# Designing a minibinder for the SH2 domain of B-cell linker protein

The target is the SH2 domain of chicken (Gallus gallus) B-cell linker protein, an adaptor in B-cell receptor signalling.

Target sequence: WYAATCDRKTAEDALYRSNKDGSFLIRKSSGQDSRQPYTLVVFYNRRVYNIPIRFIESTRQYALGREKCGEERFDSVAEIVENHQHTSLVLIDSQNNTKDSTKLKYIV

Starting binder, 82 residues: SEREIRRIFREAKNDVLDAVRKDPKVYIVIMYDAKYHSYRILERVAERLDREFRRRGYKRFSWDVYEDDGYLYIMIPAVRPQ

Predicted complex (target, then binder):
Amino acid sequence: WYAATCDRKTAEDALYRSNKDGSFLIRKSSGQDSRQPYTLVVFYNRRVYNIPIRFIESTRQYALGREKCGEERFDSVAEIVENHQHTSLVLIDSQNNTKDSTKLKYIV
Amino acid sequence: SEREIRRIFREAKNDVLDAVRKDPKVYIVIMYDAKYHSYRILERVAERLDREFRRRGYKRFSWDVYEDDGYLYIMIPAVRPQ
């Protein structure tokens, strides 16, 4: 993996063009919060999900999402990607009747 | 409104129950269009989900509500049965 150098919209457009469930990329977050340096962008069921990757300065580890207590922590972003190549994310569009899970399959 | 909270809560509860039934170790993300939903309402929904699942015996329930460019997410990184 590596962080895409494109902005948010370009990243989302690339995923929509891929049109393959489980397509993903890592981009630098557009915000000014240094505690969220990256965003995991996942395509599933014609929708794009933007999930923050937090950096935990005290241990210099990363965590997916914004959970603080009891969360899995990783020494690198690559380890987050590897973990979710085997452990599914349940991505639910509130307007979608289909509830399913995906693994990270195709880097874009 | 309380009616809106109850409707969203019921739908989300069923979604989370279905997800944990299939996989006891799961990271759940529910995406809502911010055009039709509000951060405050979704926080109330998430608080209600927390109470409901803990009442049902899910000792480890964590959640957050996250806004990102026209979308609101209820993130549930942990919902573990006892």

The site includes the target strand carrying Val90 and Ile92, the surface from Tyr49 to Pro52, a loop bearing Arg66 and Lys68, and the helical residue Arg8. Each variant is built from the best design so far and ranked against it, and mutations carry forward only where stated. All structures and binding outcomes are computed predictions, untested by experiment.

## Y32K+Y66Q

Problem: Is Y32K+Y66Q predicted to strengthen or weaken binding?

Solution: It is predicted to weaken it. Binder Lys32 rests against target Ser94 as the tyrosine did, while Gln66, in the binder's second strand, trades target Pro52 for Arg66. Losing an aromatic ring against proline may be the cost, but the two mutations are not tested separately.

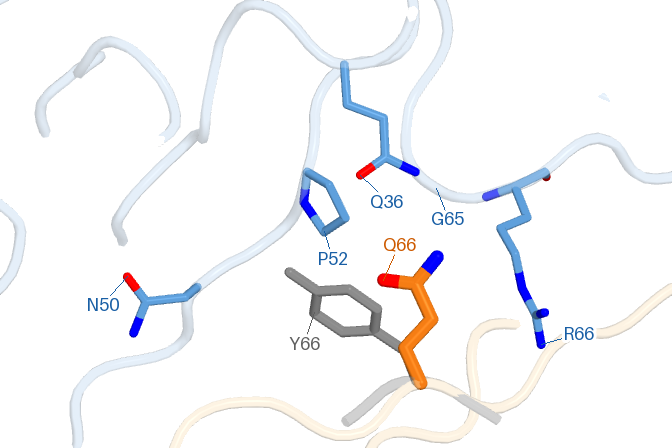
Y66Q near target Pro52 and Arg66, with the old side chain gray, the new one orange and target residues blue. In every panel, a dashed line is a polar contact in that particular model; the text goes by what most predictions agree on, which may be fewer bonds.

## Y71S

Problem: Does Y71S bring about stronger predicted binding than the starting design?

Solution: No, predicted binding is about the same. Tyr71, in the binder's third strand, only grazes target Arg47, and serine makes no lasting contact. The ring apparently contributes little here.

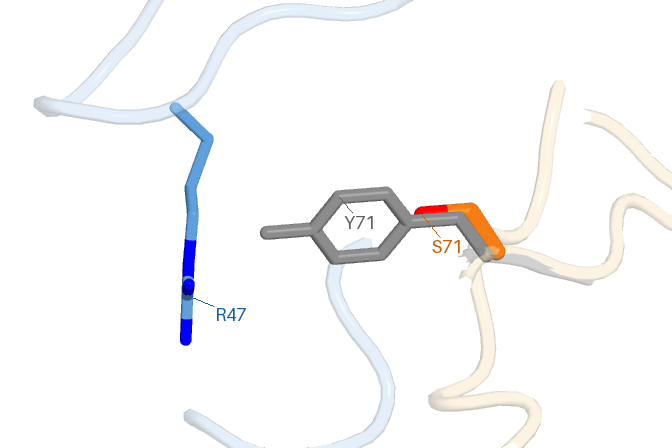
Y71S beside target Arg47.

## H37N

Problem: Is the H37N variant expected to bind more tightly?

Solution: No, expected binding is essentially unchanged. The binder's loop residue His37 just brushes target Ser94, and asparagine finds no stable partner, so there is probably little to lose.

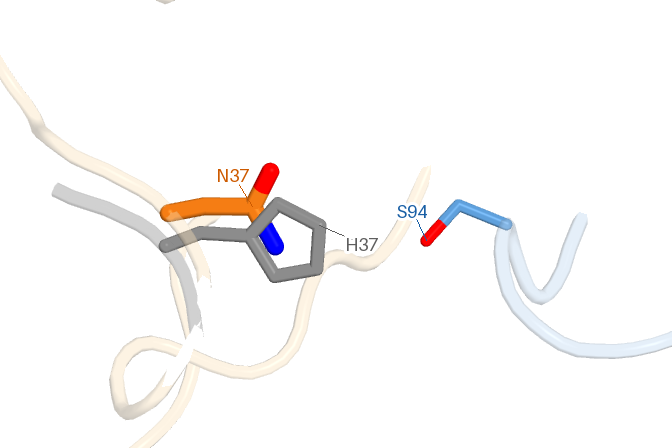
H37N beside target Ser94.

## K25R+M31R

Problem: Does K25R+M31R reduce the binder's predicted hold on the target?

Solution: No, the predicted hold is much the same. Both positions lie in the binder's first strand, where residue 25 stays in marginal contact with target Thr87. Binder Arg31 adds a salt bridge to target Asp93 and a hydrogen bond to the Val48 backbone, but puts its positive charge near target Arg47. Attraction and repulsion may cancel.

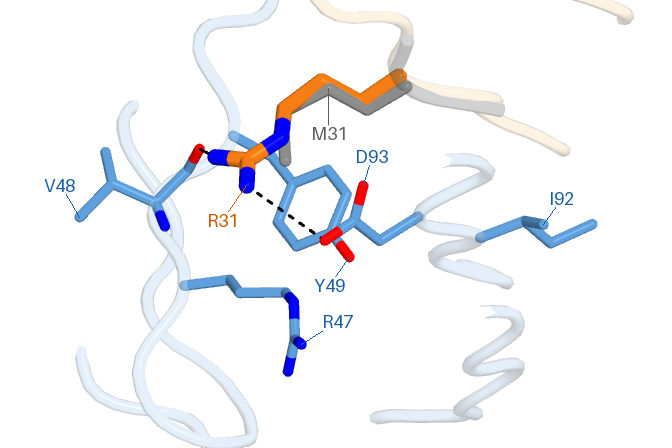
M31R among target Arg47, Val48, Tyr49 and Asp93.

## D15S

Problem: Is D15S predicted to strengthen or weaken binding?

Solution: Neither; predicted binding stays about the same. Asp15, in the binder's first helix, lies against target Ile92 and forms a salt bridge with Lys99, whereas serine scarcely reaches either. The bridge may be worth little, as is common where water competes for charged groups.

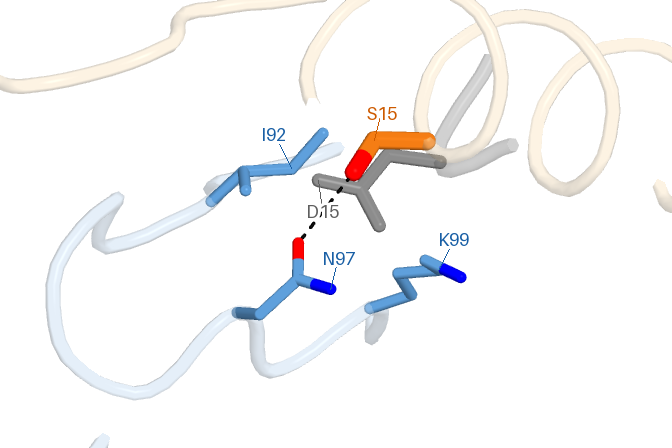
D15S with target Ile92, Asn97 and Lys99.

## R60N

Problem: Does R60N lead to stronger computed binding?

Solution: No, computed binding roughly matches that of the start. The binder's loop residue Arg60 has only a glancing contact with target Gly70, and asparagine has no steady one, which suggests a peripheral position.

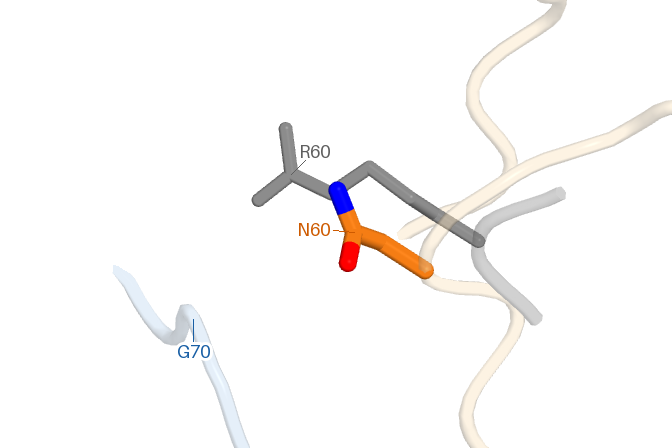
R60N beside target Gly70.

## I28W+D69N

Problem: Is the I28W+D69N variant modelled to bind more tightly?

Solution: No, modelled binding is far weaker, and the binder cannot be reliably placed on the target. Beforehand, Ile28 in the binder's first strand sits against target Val90, and its loop residue Asp69 forms a salt bridge with target Arg8. Bulky tryptophan might disrupt the pairing of binder and target strands, and asparagine removes a charge, but neither can be blamed alone.

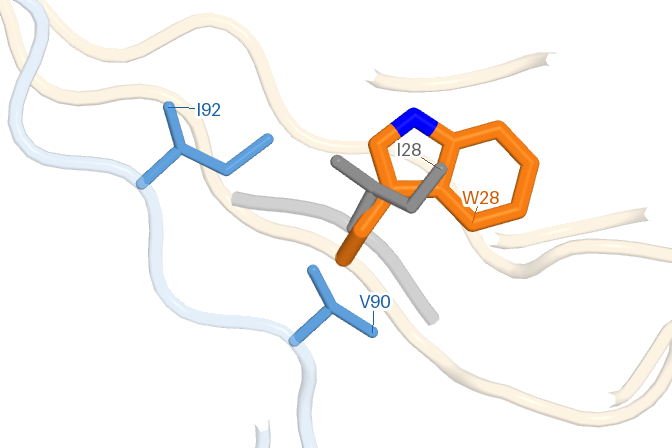
I28W with target Val90 and Ile92.

## D64E

Problem: Is D64E expected to loosen the binder's hold?

Solution: No, the expected hold is essentially unaffected. In the binder's second strand, glutamate keeps aspartate's packing and salt bridge with target Arg66 and adds a hydrogen bond to that residue's backbone. The cost of ordering a longer side chain may offset the extra bond.

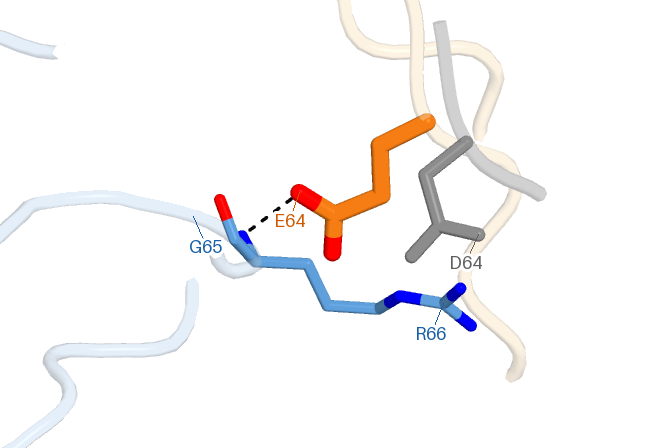
D64E with target Gly65 and Arg66.

## M75L

Problem: Is M75L predicted to strengthen or weaken binding?

Solution: It is predicted to strengthen it greatly, and M75L is carried forward. Met75, in the binder's third strand, lies against target Ile51 and Pro52. Leucine keeps the Pro52 contact, while binder Val29 now meets target Ile51. The branched, less flexible leucine may let this hydrophobic patch fit together more snugly.

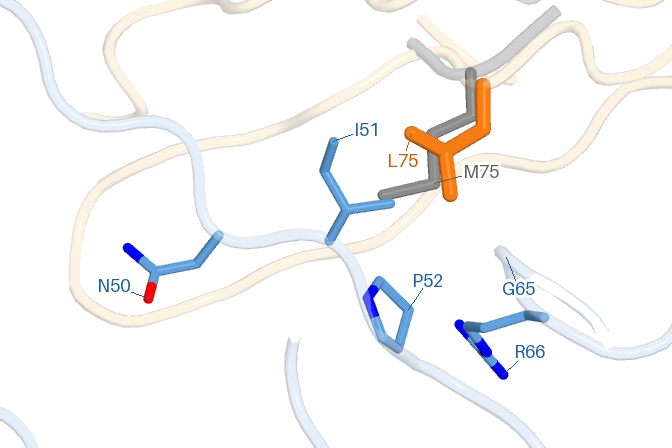
M75L with target Asn50, Ile51 and Pro52.

## Y32N+Y66Q

Problem: Does Y32N+Y66Q bring about stronger predicted binding than the M75L design?

Solution: No, predicted binding weakens sharply, and no trustworthy bound arrangement emerges. Before the change, binder Tyr32 touches target Ser94, while binder Tyr66 lies against target Pro52 and Arg66 and hydrogen-bonds to Gln36. Both variants containing Y66Q fare worse, but both also replace Tyr32, so either tyrosine could matter.

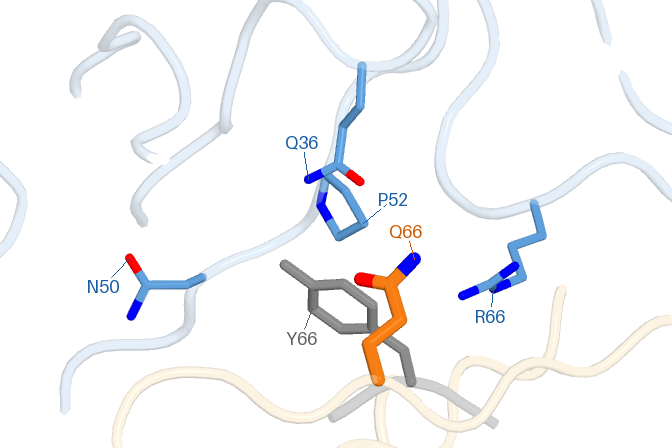
Y66Q with target Gln36, Asn50, Pro52 and Arg66.

## D33A+D64M

Problem: Is the D33A+D64M variant expected to bind more tightly than the best design so far?

Solution: No, expected binding is far weaker. Residue 33, in the binder's first strand, only skims target Gln95 before and after. Binder Met64 contacts target Gly65 and Arg66 but cannot form aspartate's salt bridge, and binder Tyr73 loses its packing against target Tyr49. These losses may contribute, though each mutation's share is unknown.

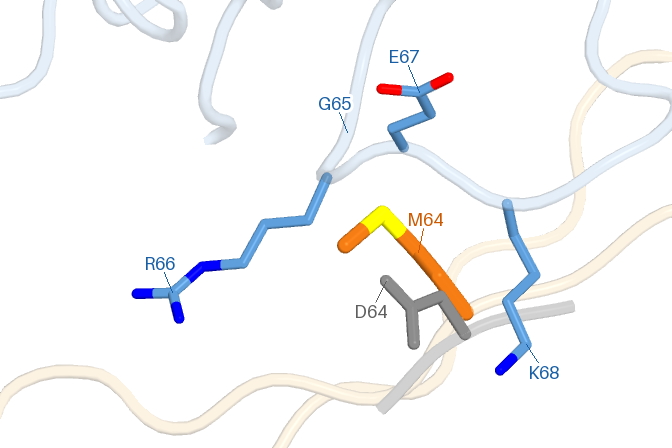
D64M beside the target loop from Gly65 to Lys68.

## D64S+D69V

Problem: Does D64S+D69V reduce the predicted hold on the target?

Solution: No, the predicted hold becomes firmer, and both mutations join M75L. Binder Ser64 gives up the salt bridge to target Arg66 but touches both Arg66 and Lys68. Binder Val69 rests against target Arg8, as aspartate did.

Elsewhere, binder Asp23 and Tyr27 gain hydrogen bonds to target Ser88 and Lys68 respectively, and binder Lys25 gains a salt bridge to target Glu72. Some contacts go, including that of binder Leu75 with target Pro52. The binder may settle differently against the target, but neither mutation can take the credit alone.

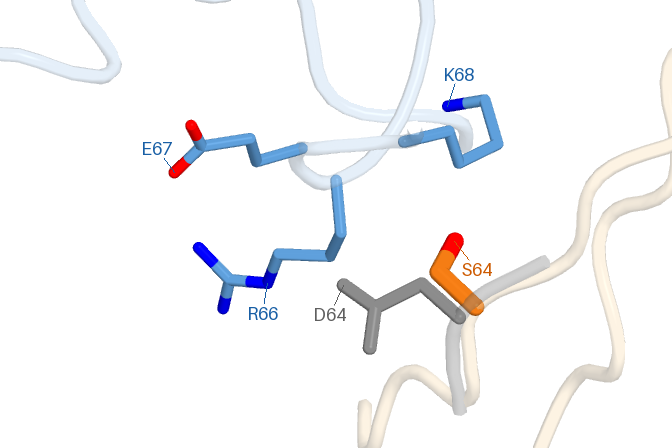
D64S with target Arg66, Glu67 and Lys68.

## M31K

Problem: Is M31K predicted to strengthen or weaken binding?

Solution: It is predicted to strengthen it, so M31K is kept too. Binder Lys31 retains methionine's packing against target Tyr49 and its backbone bonds to Ile92 and Ser94. It also hydrogen-bonds to the backbone of target Val48 and no longer lies against Arg47. Arginine reaches Val48 as well in the earlier K25R+M31R variant, but stays near Arg47. Lysine may gain the bond without that repulsion, although the two designs also differ elsewhere.

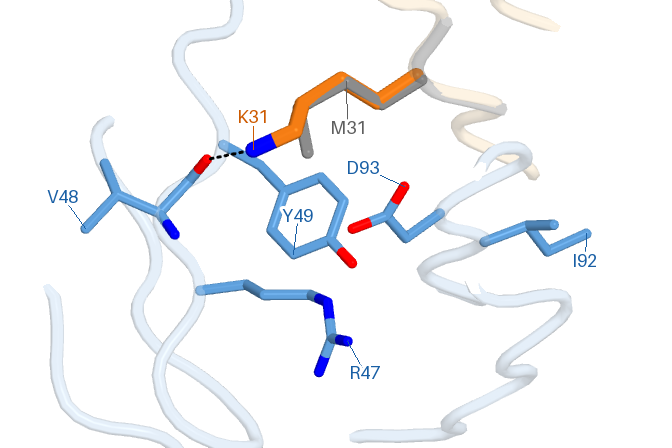
M31K among target Arg47, Val48, Tyr49 and Asp93.

## W63A

Problem: Does W63A give stronger computed binding than the best design so far?

Solution: No, computed binding is about level. The binder's loop residue Trp63 makes only faint contact with target Glu67 and Lys68, while alanine bonds to Lys68 through its backbone. The large ring seems dispensable. The links from binder Asp23 and Lys25 to target Ser88 and Glu72 also disappear, with no evident net cost.

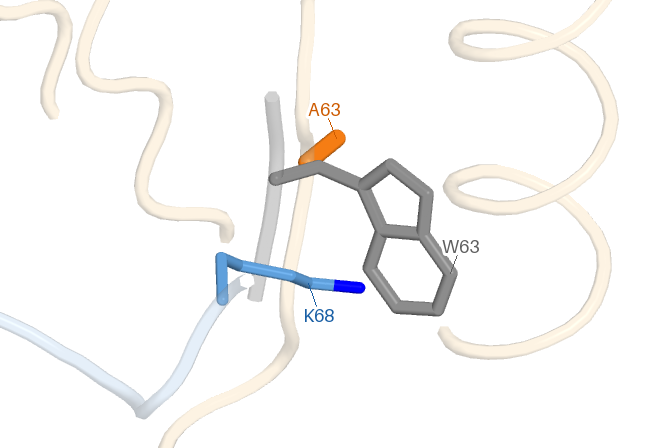
W63A beside target Lys68.

## D33E

Problem: Is the D33E variant modelled to bind more tightly?

Solution: No, modelled binding is far weaker. The longer binder Glu33 rests against target Gln95, which aspartate hardly reaches, while binder Asp23 and Lys25 lose their links to target Ser88 and Glu72. W63A loses the same links without a penalty, so the contacts do not explain this large drop.

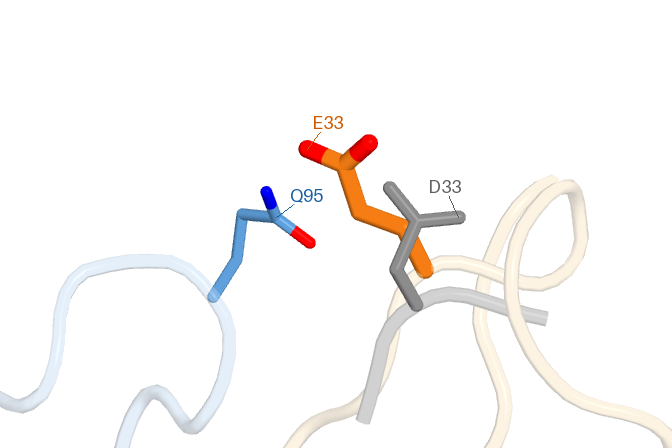
D33E beside target Gln95.

## A19M

Problem: Does A19M lessen the binder's expected hold?

Solution: Yes, the expected hold is reduced. Ala19, in the binder's first helix, sits against target Val90, and methionine extends to Lys99, Asp100 and Ser101 as well. Meanwhile, binder Tyr27 swaps its hydrogen bond to the target's Leu64 backbone for one to Glu72. The added bulk may nudge the binder out of position despite making more contacts.

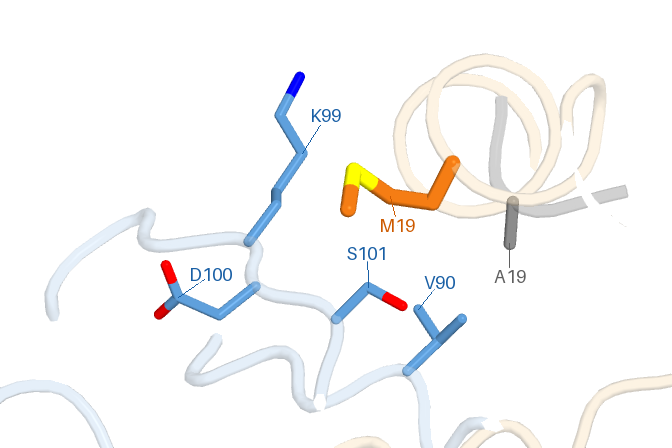
A19M with target Val90, Lys99, Asp100 and Ser101.

## Y27F

Problem: Is Y27F predicted to strengthen or weaken binding?

Solution: It is predicted to weaken it. In the binder's first strand, phenylalanine preserves the ring's contacts with target Leu64, His84 and Leu89, along with the backbone pairing. Without the hydroxyl, however, the hydrogen bonds to target Lys68 and the Leu64 backbone vanish, which probably accounts for the decline.

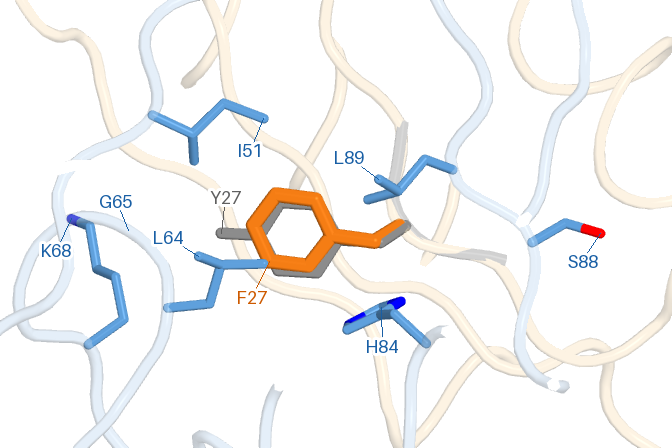
Y27F among target Leu64, Lys68, His84 and Leu89.

## The best design and what the target favors

The best design overall is M31K+D64S+D69V+M75L, predicted to bind far better than the start through a confidently modelled interface.

Final sequence: SEREIRRIFREAKNDVLDAVRKDPKVYIVIKYDAKYHSYRILERVAERLDREFRRRGYKRFSWSVYEDVGYLYILIPAVRPQ

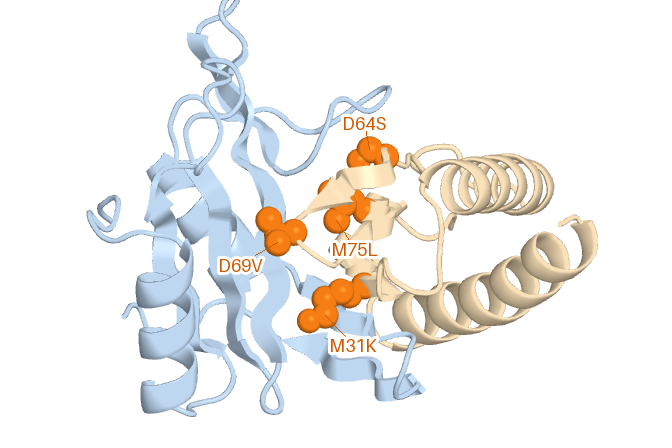
The final complex, with the target pale blue, the binder pale orange and the side chains that differ from the start as orange spheres.

The predictions favor a binder whose first strand pairs with the target backbone, using binder positions 27, 29 and 31 to meet target Ser88, Val90, Ile92 and Ser94. Hydrophobic side chains surround this pairing: binder Val26, Ile28 and Ile30 cover target Val90 and Ile92, while binder Val29 and Leu75 meet target Ile51.

Single mutations give the clearest guidance on the binder. They favor leucine over methionine at 75, lysine at 31 to reach the target's Val48 backbone, tyrosine with its hydroxyl at 27, small alanine at 19 and, for unclear reasons, aspartate over glutamate at 33. Ser64 and Val69 are favored as a pair, so an acid is not required opposite every target arginine. Binder positions 15, 37, 60, 63 and 71 tolerate the smaller residues tried.

The predictions argue against adding bulk at 19, lengthening Asp33, removing the Tyr27 hydroxyl or replacing Tyr32 and Tyr66 together, and against the combinations I28W+D69N and D33A+D64M. Extra contacts alone do not ensure better predicted binding, which seems to depend more on how well side chains fit around the paired strands.